# Antibody recognition of a Streptomyces anti-sigma factor antagonist

The target is an anti-sigma factor antagonist from Streptomyces.

Target sequence: MIPIRFQLGVSVQPDATVVTVAGELDMTTCPSITQATDTLALKGQTLALDLSAVTHMDSSGLNMLLTLRNRARAEHGELHLRGVPRQPLRVLDLTGTRSLFTLRPCLTP

Starting antibody Fv, with each chain numbered sequentially: VH: QVQLVQSGAEVKKPGASVKVSCKASGYTLSSYLVHWVRQAPGQGLEWMGYIFTGLGFIKYNEKFKGKATMTSDTSASTAYMELSSLRSDDTAVYYCARLDWFDSSYDYWGQGTTVTVSS VL: DIVMTQSPSTLSASVGDRVTITCKASQSIDDYLAWYQQKPGKAPKLLISDASKLQSGVPSRFSGSGSGTEFTLTISSLQPDDFATYFCQQTDSGPLTFGQGTKLEIK

Predicted structure:
């Protein structure tokens, strides 16, 4: 079952597509994010993941982020992670993967 | 349920090597970091490093680079740590532990493997 | 490396006592701190994560508090099963360092 607070939104903007995620990044939720991003052409584009409402992530979440980063590079686009919260940031630090990502602050509404 | 079972105690002479195993059950080994921690007699706990076989990451505490080699066999659900060129100050209990992704704590520990190095 | 310093190193107490153990970090670790209990000949057991989150199956007489550089583990009414060595561990950044331990022994 997807956790009751999982939410996913997509907003296409002139210079980026913004995917906004709320809740947990785990084996039950990451397929929905992958499905949403699979439809996007990334060549010459920035895909921004707004993670500011993510509460936790595990190995499935990390794997999904790394896979998406590798895809963006292969398609000659960019992946930006916006507003990465404390727990996911700690996962990136402890696994030594933080430097593989472009980390940006969250834009407030 | 989640369990980590380590290989039995070892008595070794200086200069030898030892390979400690840590068999995981109740979860998928490749989905978690396995950390190694040692405890010398009467001493505290010291982090040695981790292996994450799912994504091929290994990180050593600099103190143990060249001393410890961490490997795994995913088909056997087992992580390994080999200690080379043993000296008497390598005498310790060696633990494997699983890192919980949500709080970065060690939620499950192996029972420990005592390695004694004596001439 | 982040140095974790526990006090006291040894604590004598009686059943029913309220016991407090302190852990200090050499730099701010926010609330990224775990507490473990270890009995002789056994592996450590996780009691508390993220400074104050009590683990499942751990008695409610255990509690943790603190943030930044100073943290406490409290046992509100000491039981015979609680005589052990207690370790804190910072979970902020590698290497994940431990305090030196506090041995809680019967008075």
């Amino acid at each position: 079952m997807i956790p009751i607070r999982f939410q996913l939104g997509v907003s296409v903007q002139p210079d980026a597509t913004v995917v906004t995620v709320a809740g947990e990044l785990d084996m039950t939720t990451c397929p929905s994010i992958t499905q949403a991003t699979d439809t996007l052409a990334l060549k010459g584009q920035t895909l921004a993941l707004d993670l500011s409402a993510v509460t936790h992530m595990d190995s499935s979440g990390l794997n999904m982020l790394l896979t998406l980063r590798n895809r963006a590079r292969a398609e000659h686009g960019e992946l930006h992670l916006r507003g990465v919260p404390r727990q996911p940031l700690r996962v990136l630090d402890l696994t030594g993967t933080r430097s593989l990502f472009t980390l940006r602050p969250c834009l407030t509404p | 349920q989640v369990q980590l079972v380590q290989s039995g105690a070892e008595v070794k002479k200086p200069g030898a090597s030892v390979k400690v195993s840590c068999k995981a059950s109740g979860y998928t080994l490749s989905s978690y970091l396995v950390h190694w921690v040692r405890q010398a007699p009467g001493q505290g706990l010291e982090w040695m490093g981790y292996i994450f076989t799912g994504l091929g990451f290994i990180k050593y505490n600099e103190k143990f680079k060249g001393k410890a080699t961490m490997t795994s066999d995913t088909s056997a659900s087992t992580a390994y740590m080999e200690l080379s060129s043993l000296r008497s100050d390598d005498t310790a209990v060696y633990y494997c532990a699983r890192l919980d992704w949500f709080d970065s704590s060690y939620d499950y520990w192996g029972q420990g493997t005592t390695v004694t190095v004596s001439s | 490396d982040i140095v974790m310093t526990q006090s006291p190193s040894t604590l004598s107490a009686s059943v029913g006592d309220r016991v407090t153990i302190t852990c200090k970090a050499s730099q701010s670790i926010d609330d990224y701190l775990a507490w473990y209990q270890q009995k002789p000949g056994k592996a450590p057991k996780l009691l508390i994560s993220d400074a104050s989150k009590l683990q499942s199956g751990v008695p409610s007489r255990f509690s943790g508090s603190g943030s930044g550089t100073e943290f406490t583990l409290t046992i509100s009414s000491l039981q015979p099963d609680d005589f052990a060595t207690y370790f804190c561990q910072q979970t902020d950044s590698g290497p994940l360092t431990f305090g030196q331990g506090t041995k809680l022994e019967i008075k």

Every structure and binding outcome described here is a computational prediction, not a measurement.

## Aspartates in the binding loops

The first step, light D50T, removes a negative charge from CDR-L2. The starting design serves as the reference, and because it cannot be placed reliably on the target, its contacts are unknown. The replacement is predicted to impair binding. The variant's placement is also uncertain, so no contact explains the loss.

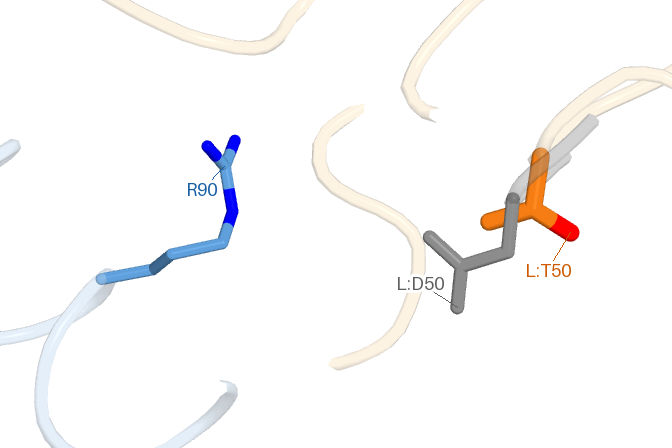
Light D50T near target Arg90, with the old side chain gray, the new one orange and target residues blue. Each close-up shows one of several predicted models, with close polar atoms joined by dashes; the description keeps to bonds found in a majority of the models.

The next step combines heavy D103E, which lengthens an acidic side chain in CDR-H3, with light D31L, which makes one in CDR-L1 hydrophobic. The pair is inferior by the score. No dependable pose emerges, and the two effects cannot be separated.

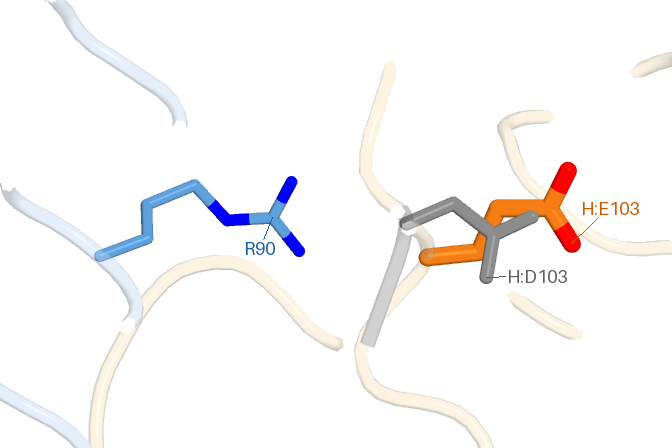
Heavy D103E beside target Arg90.

Light D92I exchanges a CDR-L3 aspartate for a branched hydrocarbon. This variant is predicted to bind worse, again without a pose that could show why. The starting design remains the reference.

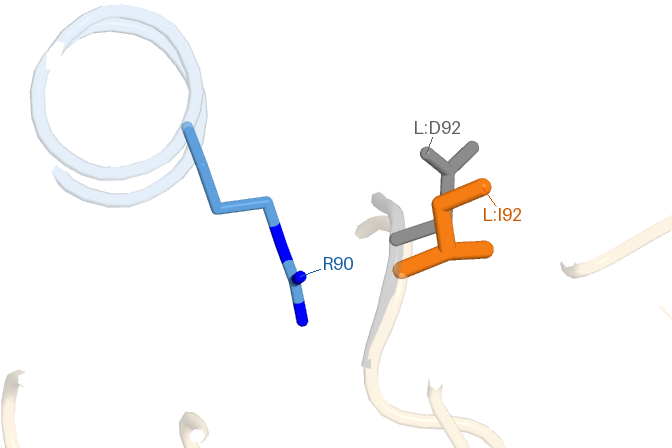
Light D92I with target Arg90.

## Aromatic residues in CDR-H2 and CDR-L1

Heavy F57I replaces a CDR-H2 phenylalanine, whose partners are unknown, with a smaller aliphatic residue. The change is predicted to improve binding and enters the reference. The complex now has a credible pose, in which heavy Ile57 only grazes target Thr95 and Thr97. With so little contact, the benefit may come from removing an awkward ring.

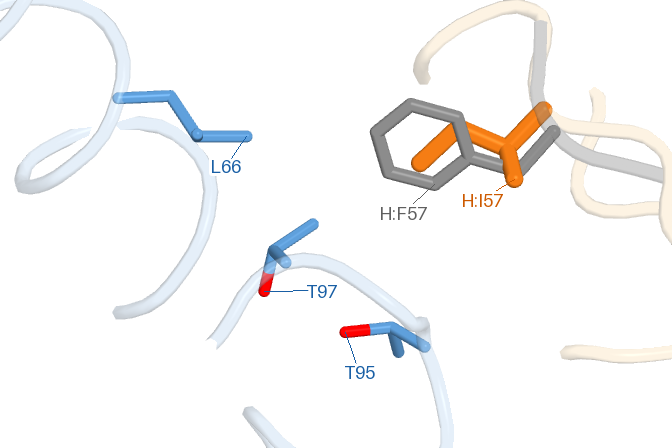
Heavy F57I with target Leu66, Thr95 and Thr97.

Light Y32W and light D92N are made together. In the reference, light Tyr32 rests against target Arg86 and Arg90, while light Asp92 just reaches target Leu94. The combination is predicted to be damaging, and the pose becomes uncertain. An indole may fit poorly against the arginines, or the lost negative charge may matter near them.

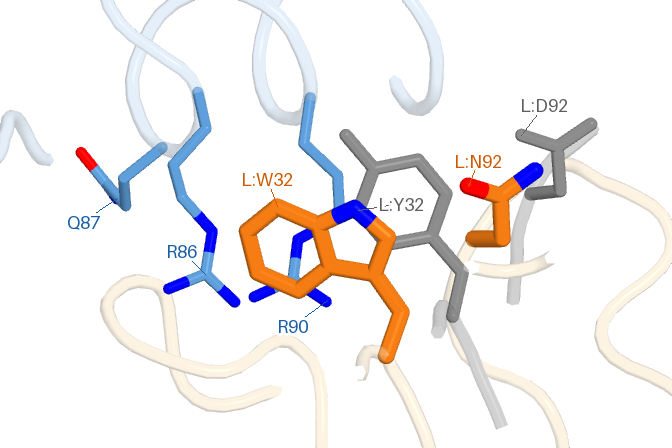
Light Y32W and D92N with target Arg86, Gln87 and Arg90.

## CDR-H3 and its neighbours

Heavy W101N puts a small amide in place of a tryptophan that lies against target Asp58, Ser59, Val91 and Thr95 and forms a backbone hydrogen bond to target Gln87. The variant is predicted to bind far worse and cannot be positioned with confidence. Asparagine probably covers too little of the surface that the indole spans.

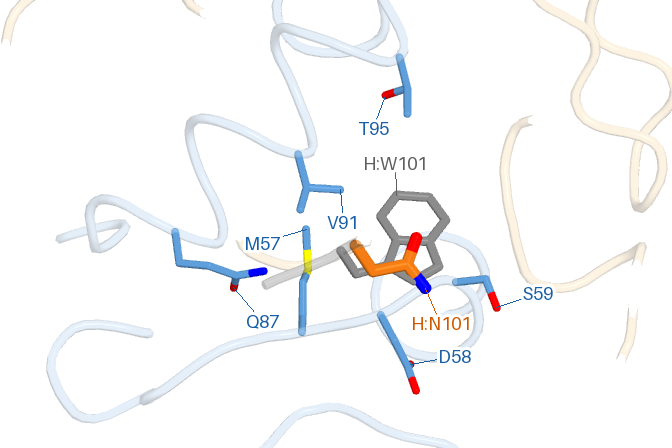
Heavy W101N, overlaid on the reference pose, with target Asp58, Ser59, Gln87, Val91 and Thr95.

Next door, heavy F102S removes a ring that leans on target His56. This replacement is predicted to be advantageous and is carried forward. Heavy Ser102 hydrogen-bonds to target His56 and, through its backbone, to target Arg90, although heavy Tyr50 loses its packing and hydrogen bond with target Thr95. This site appears to suit a polar partner better than a purely hydrophobic one.

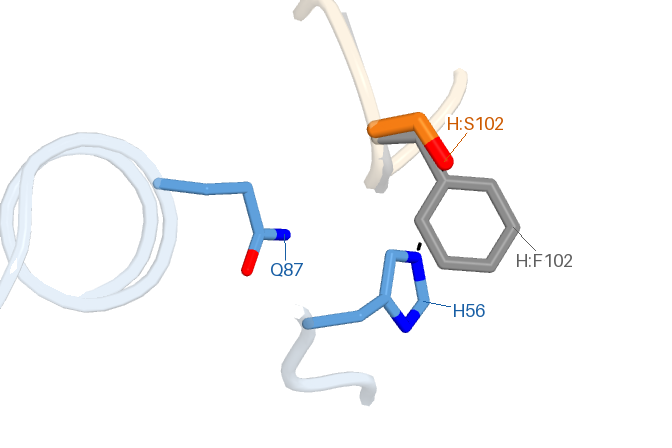
Heavy F102S beside target His56 and Gln87.

Heavy D103Y and light T91Y introduce tyrosines at positions that each brush target Arg90. Together they are predicted to impair binding severely, leaving no reliable pose. Crowding around the arginine and loss of a nearby negative charge are both plausible, but neither replacement can be blamed alone.

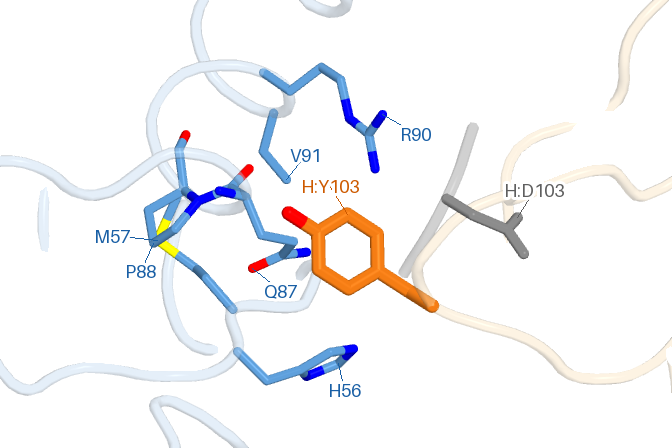
Heavy D103Y, overlaid on the reference pose, with target His56, Gln87, Arg90 and Val91.

Heavy W101S returns to the tryptophan covering target Asp58, Ser59, Val91 and Thr95. The result is far inferior by the score, and its placement is unresolved. Like asparagine, serine presumably cannot stand in for a broad ring.

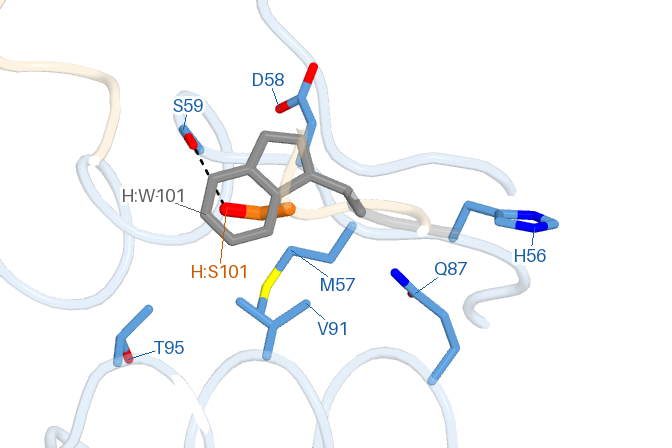
Heavy W101S with target Asp58, Ser59, Gln87, Val91 and Thr95.

Heavy S102R exchanges the serine bonded to target His56 and Arg90 for a long, positively charged residue. It is predicted to be tolerated with no clear gain, so serine stays. Heavy Arg102 forms a salt bridge with target Glu24, lies against target His56 and keeps the backbone bond to target Arg90. The cost of ordering and desolvating a flexible side chain may offset the new ion pair.

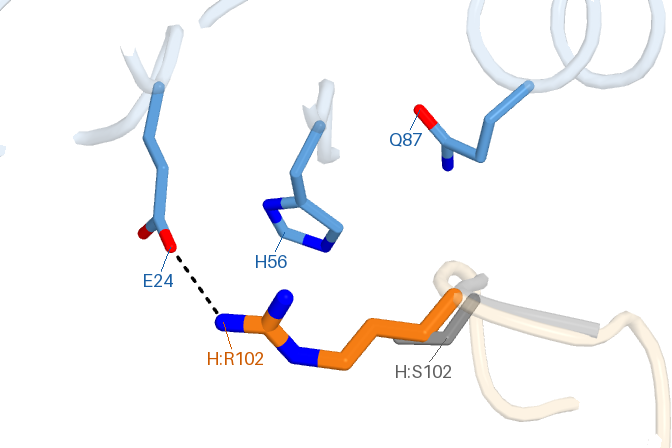
Heavy S102R with target Glu24, His56 and Gln87.

In CDR-H2, heavy F52T shrinks a residue that sits against target Ser59 and Thr95. The replacement is predicted to be highly damaging, and the model no longer settles on a pose. Heavy Phe52 shares these partners with heavy Trp101, and threonine is probably too short to complete that aromatic cover.

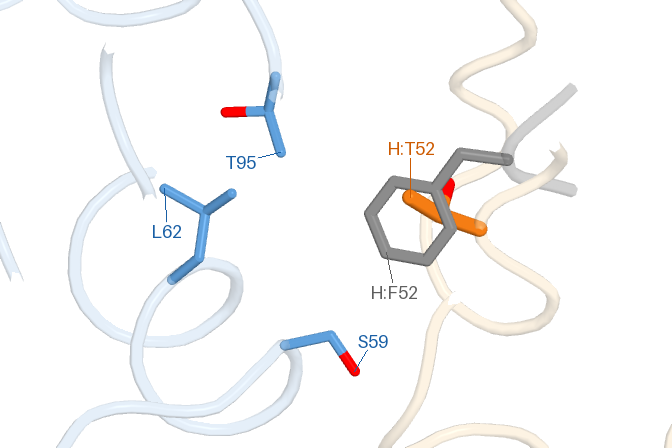
Heavy F52T with target Ser59, Leu62 and Thr95.

Heavy W101F offers a smaller aromatic ring to target Asp58, Ser59, Val91 and Thr95. It is predicted to bind worse, though the loss is milder than with asparagine or serine. Phenylalanine retains target Val91, Thr95 and the backbone bond to Gln87, but gives up Asp58 and Ser59. New contacts from heavy Tyr50 to target Thr95 and Gly96 do not compensate, suggesting that the indole's full reach matters.

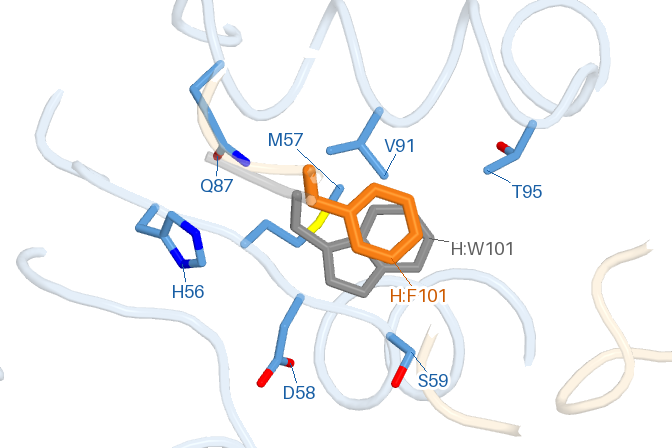
Heavy W101F with target Asp58, Ser59, Gln87, Val91 and Thr95.

## Around target Leu94 and Thr95

Light G94L adds a side chain where a CDR-L3 glycine scarcely meets target Leu94. The variant is superior by the score and becomes the reference. The new leucine nestles against target Leu94, while light Leu96 loses its own packing there. The exchange probably buries this hydrophobic target residue more effectively.

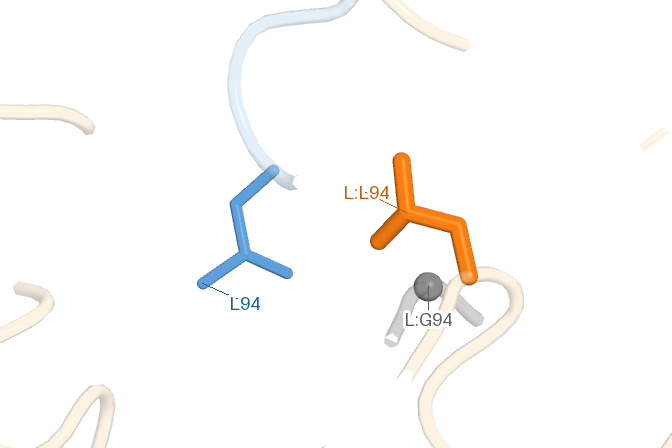
Light G94L beside target Leu94.

Heavy S104L and light L96W then enlarge two residues in marginal contact with target Leu94, the serine also skimming target Arg90. The pair is predicted to improve binding, and both are kept. Heavy Leu104 presses on target Arg90 and Leu94, and light Trp96 on target Leu94. Heavy Leu33 now meets that leucine too, and light Thr91 gains a backbone hydrogen bond to target Arg90. A tighter hydrophobic enclosure is the likely reason, with credit going to the pair.

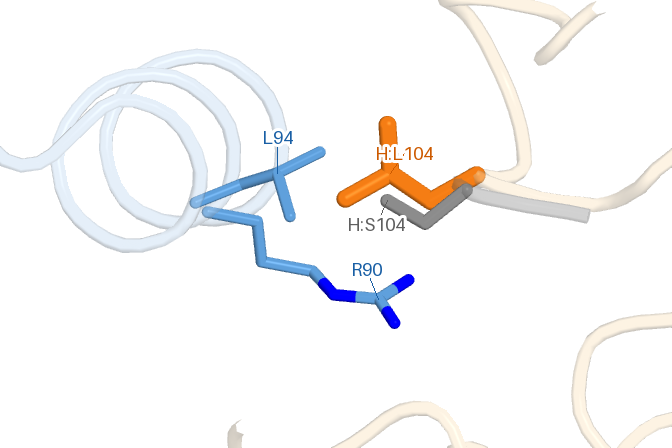
Heavy S104L with target Arg90 and Leu94.

Heavy I57H places an imidazole where isoleucine makes glancing contact with target Thr95 and Thr97. The change is predicted to impair binding. Yet histidine packs against target Thr95 and hydrogen-bonds to its backbone, and light Tyr32 gains a hydrogen bond to target Arg86. These contacts do not explain the result, although the earlier phenylalanine also suggests that rings suit this position poorly.

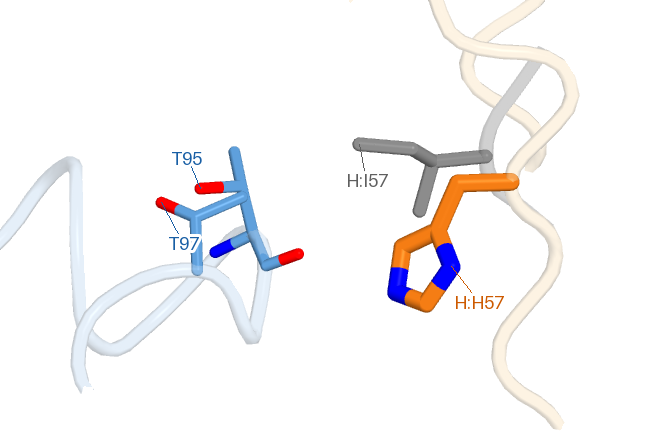
Heavy I57H with target Thr95 and Thr97.

Heavy L33V shortens a CDR-H1 side chain that abuts target Leu94. This variant is predicted to bind worse. Valine makes no consistent contact with the target, probably leaving a gap in the enclosure.

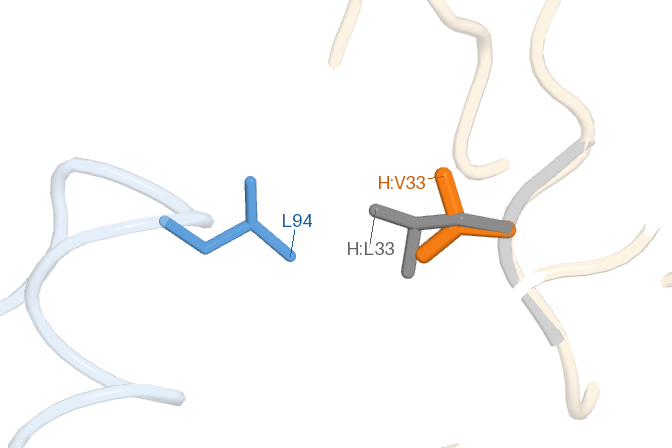
Heavy L33V near target Leu94.

Light W96Y substitutes a phenol for the indole resting on target Leu94. Predicted binding is essentially unchanged, and the reference keeps tryptophan. Tyrosine only brushes target Leu94, and heavy Tyr50 also loses its packing there. The contacts do not account for this tolerance, but tryptophan seems not to be essential.

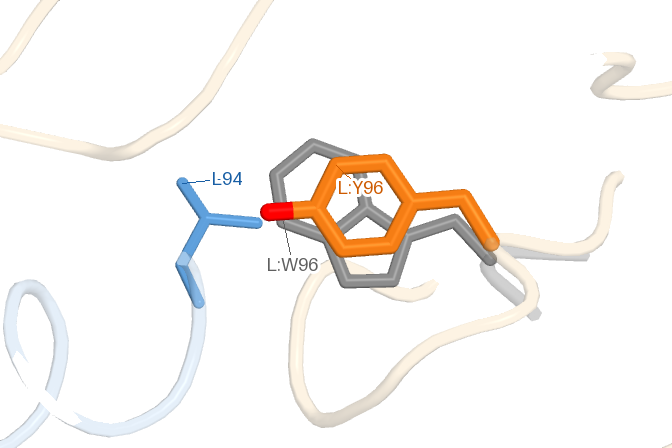
Light W96Y near target Leu94.

## The interface as a whole

The best design of the series carries heavy F57I, F102S and S104L with light G94L and L96W, and is predicted to bind far better than the starting design.

Its sequence is: VH: QVQLVQSGAEVKKPGASVKVSCKASGYTLSSYLVHWVRQAPGQGLEWMGYIFTGLGIIKYNEKFKGKATMTSDTSASTAYMELSSLRSDDTAVYYCARLDWSDLSYDYWGQGTTVTVSS VL: DIVMTQSPSTLSASVGDRVTITCKASQSIDDYLAWYQQKPGKAPKLLISDASKLQSGVPSRFSGSGSGTEFTLTISSLQPDDFATYFCQQTDSLPWTFGQGTKLEIK

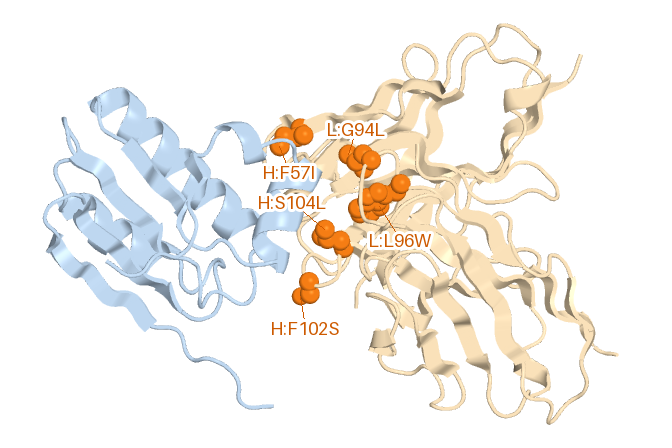
The whole final complex, with the target pale blue, the binder pale orange and side chains that differ from the start as orange spheres.

In this confidently modelled complex, the predictions favor a hydrophobic enclosure for target Leu94, built from heavy Leu33, Tyr50 and Leu104 and light Leu94 and Trp96. Reach matters: leucine is preferred to valine at heavy 33 and to glycine at light 94, while light 96 accepts tryptophan or tyrosine. Over target Ser59, Val91 and Thr95, they favor the broad rings of heavy Trp101 and Phe52. Heavy Leu55, never varied, extends the packing to target Leu62, Asn63 and Leu66.

The basic patch of the target appears to call for acidic partners. Light Asp50 forms salt bridges with target Arg86 and Arg90, which may explain why threonine fares worse there. Light Asp31 also pairs with target Arg86, light Tyr32 lies against both arginines, and light Thr91 hydrogen-bonds to target Arg90. Elsewhere, the predictions favor a polar residue, serine or arginine, at heavy 102 beside target His56, and an aliphatic isoleucine at heavy 57.

They disfavor shrinking heavy Trp101, Phe52 or Leu33, putting a ring at heavy 57, and removing the charge of light Asp50 or Asp92. Paired replacements also caution against adding aromatic bulk around target Arg90. An extra hydrogen bond or salt bridge does not by itself ensure better predicted binding.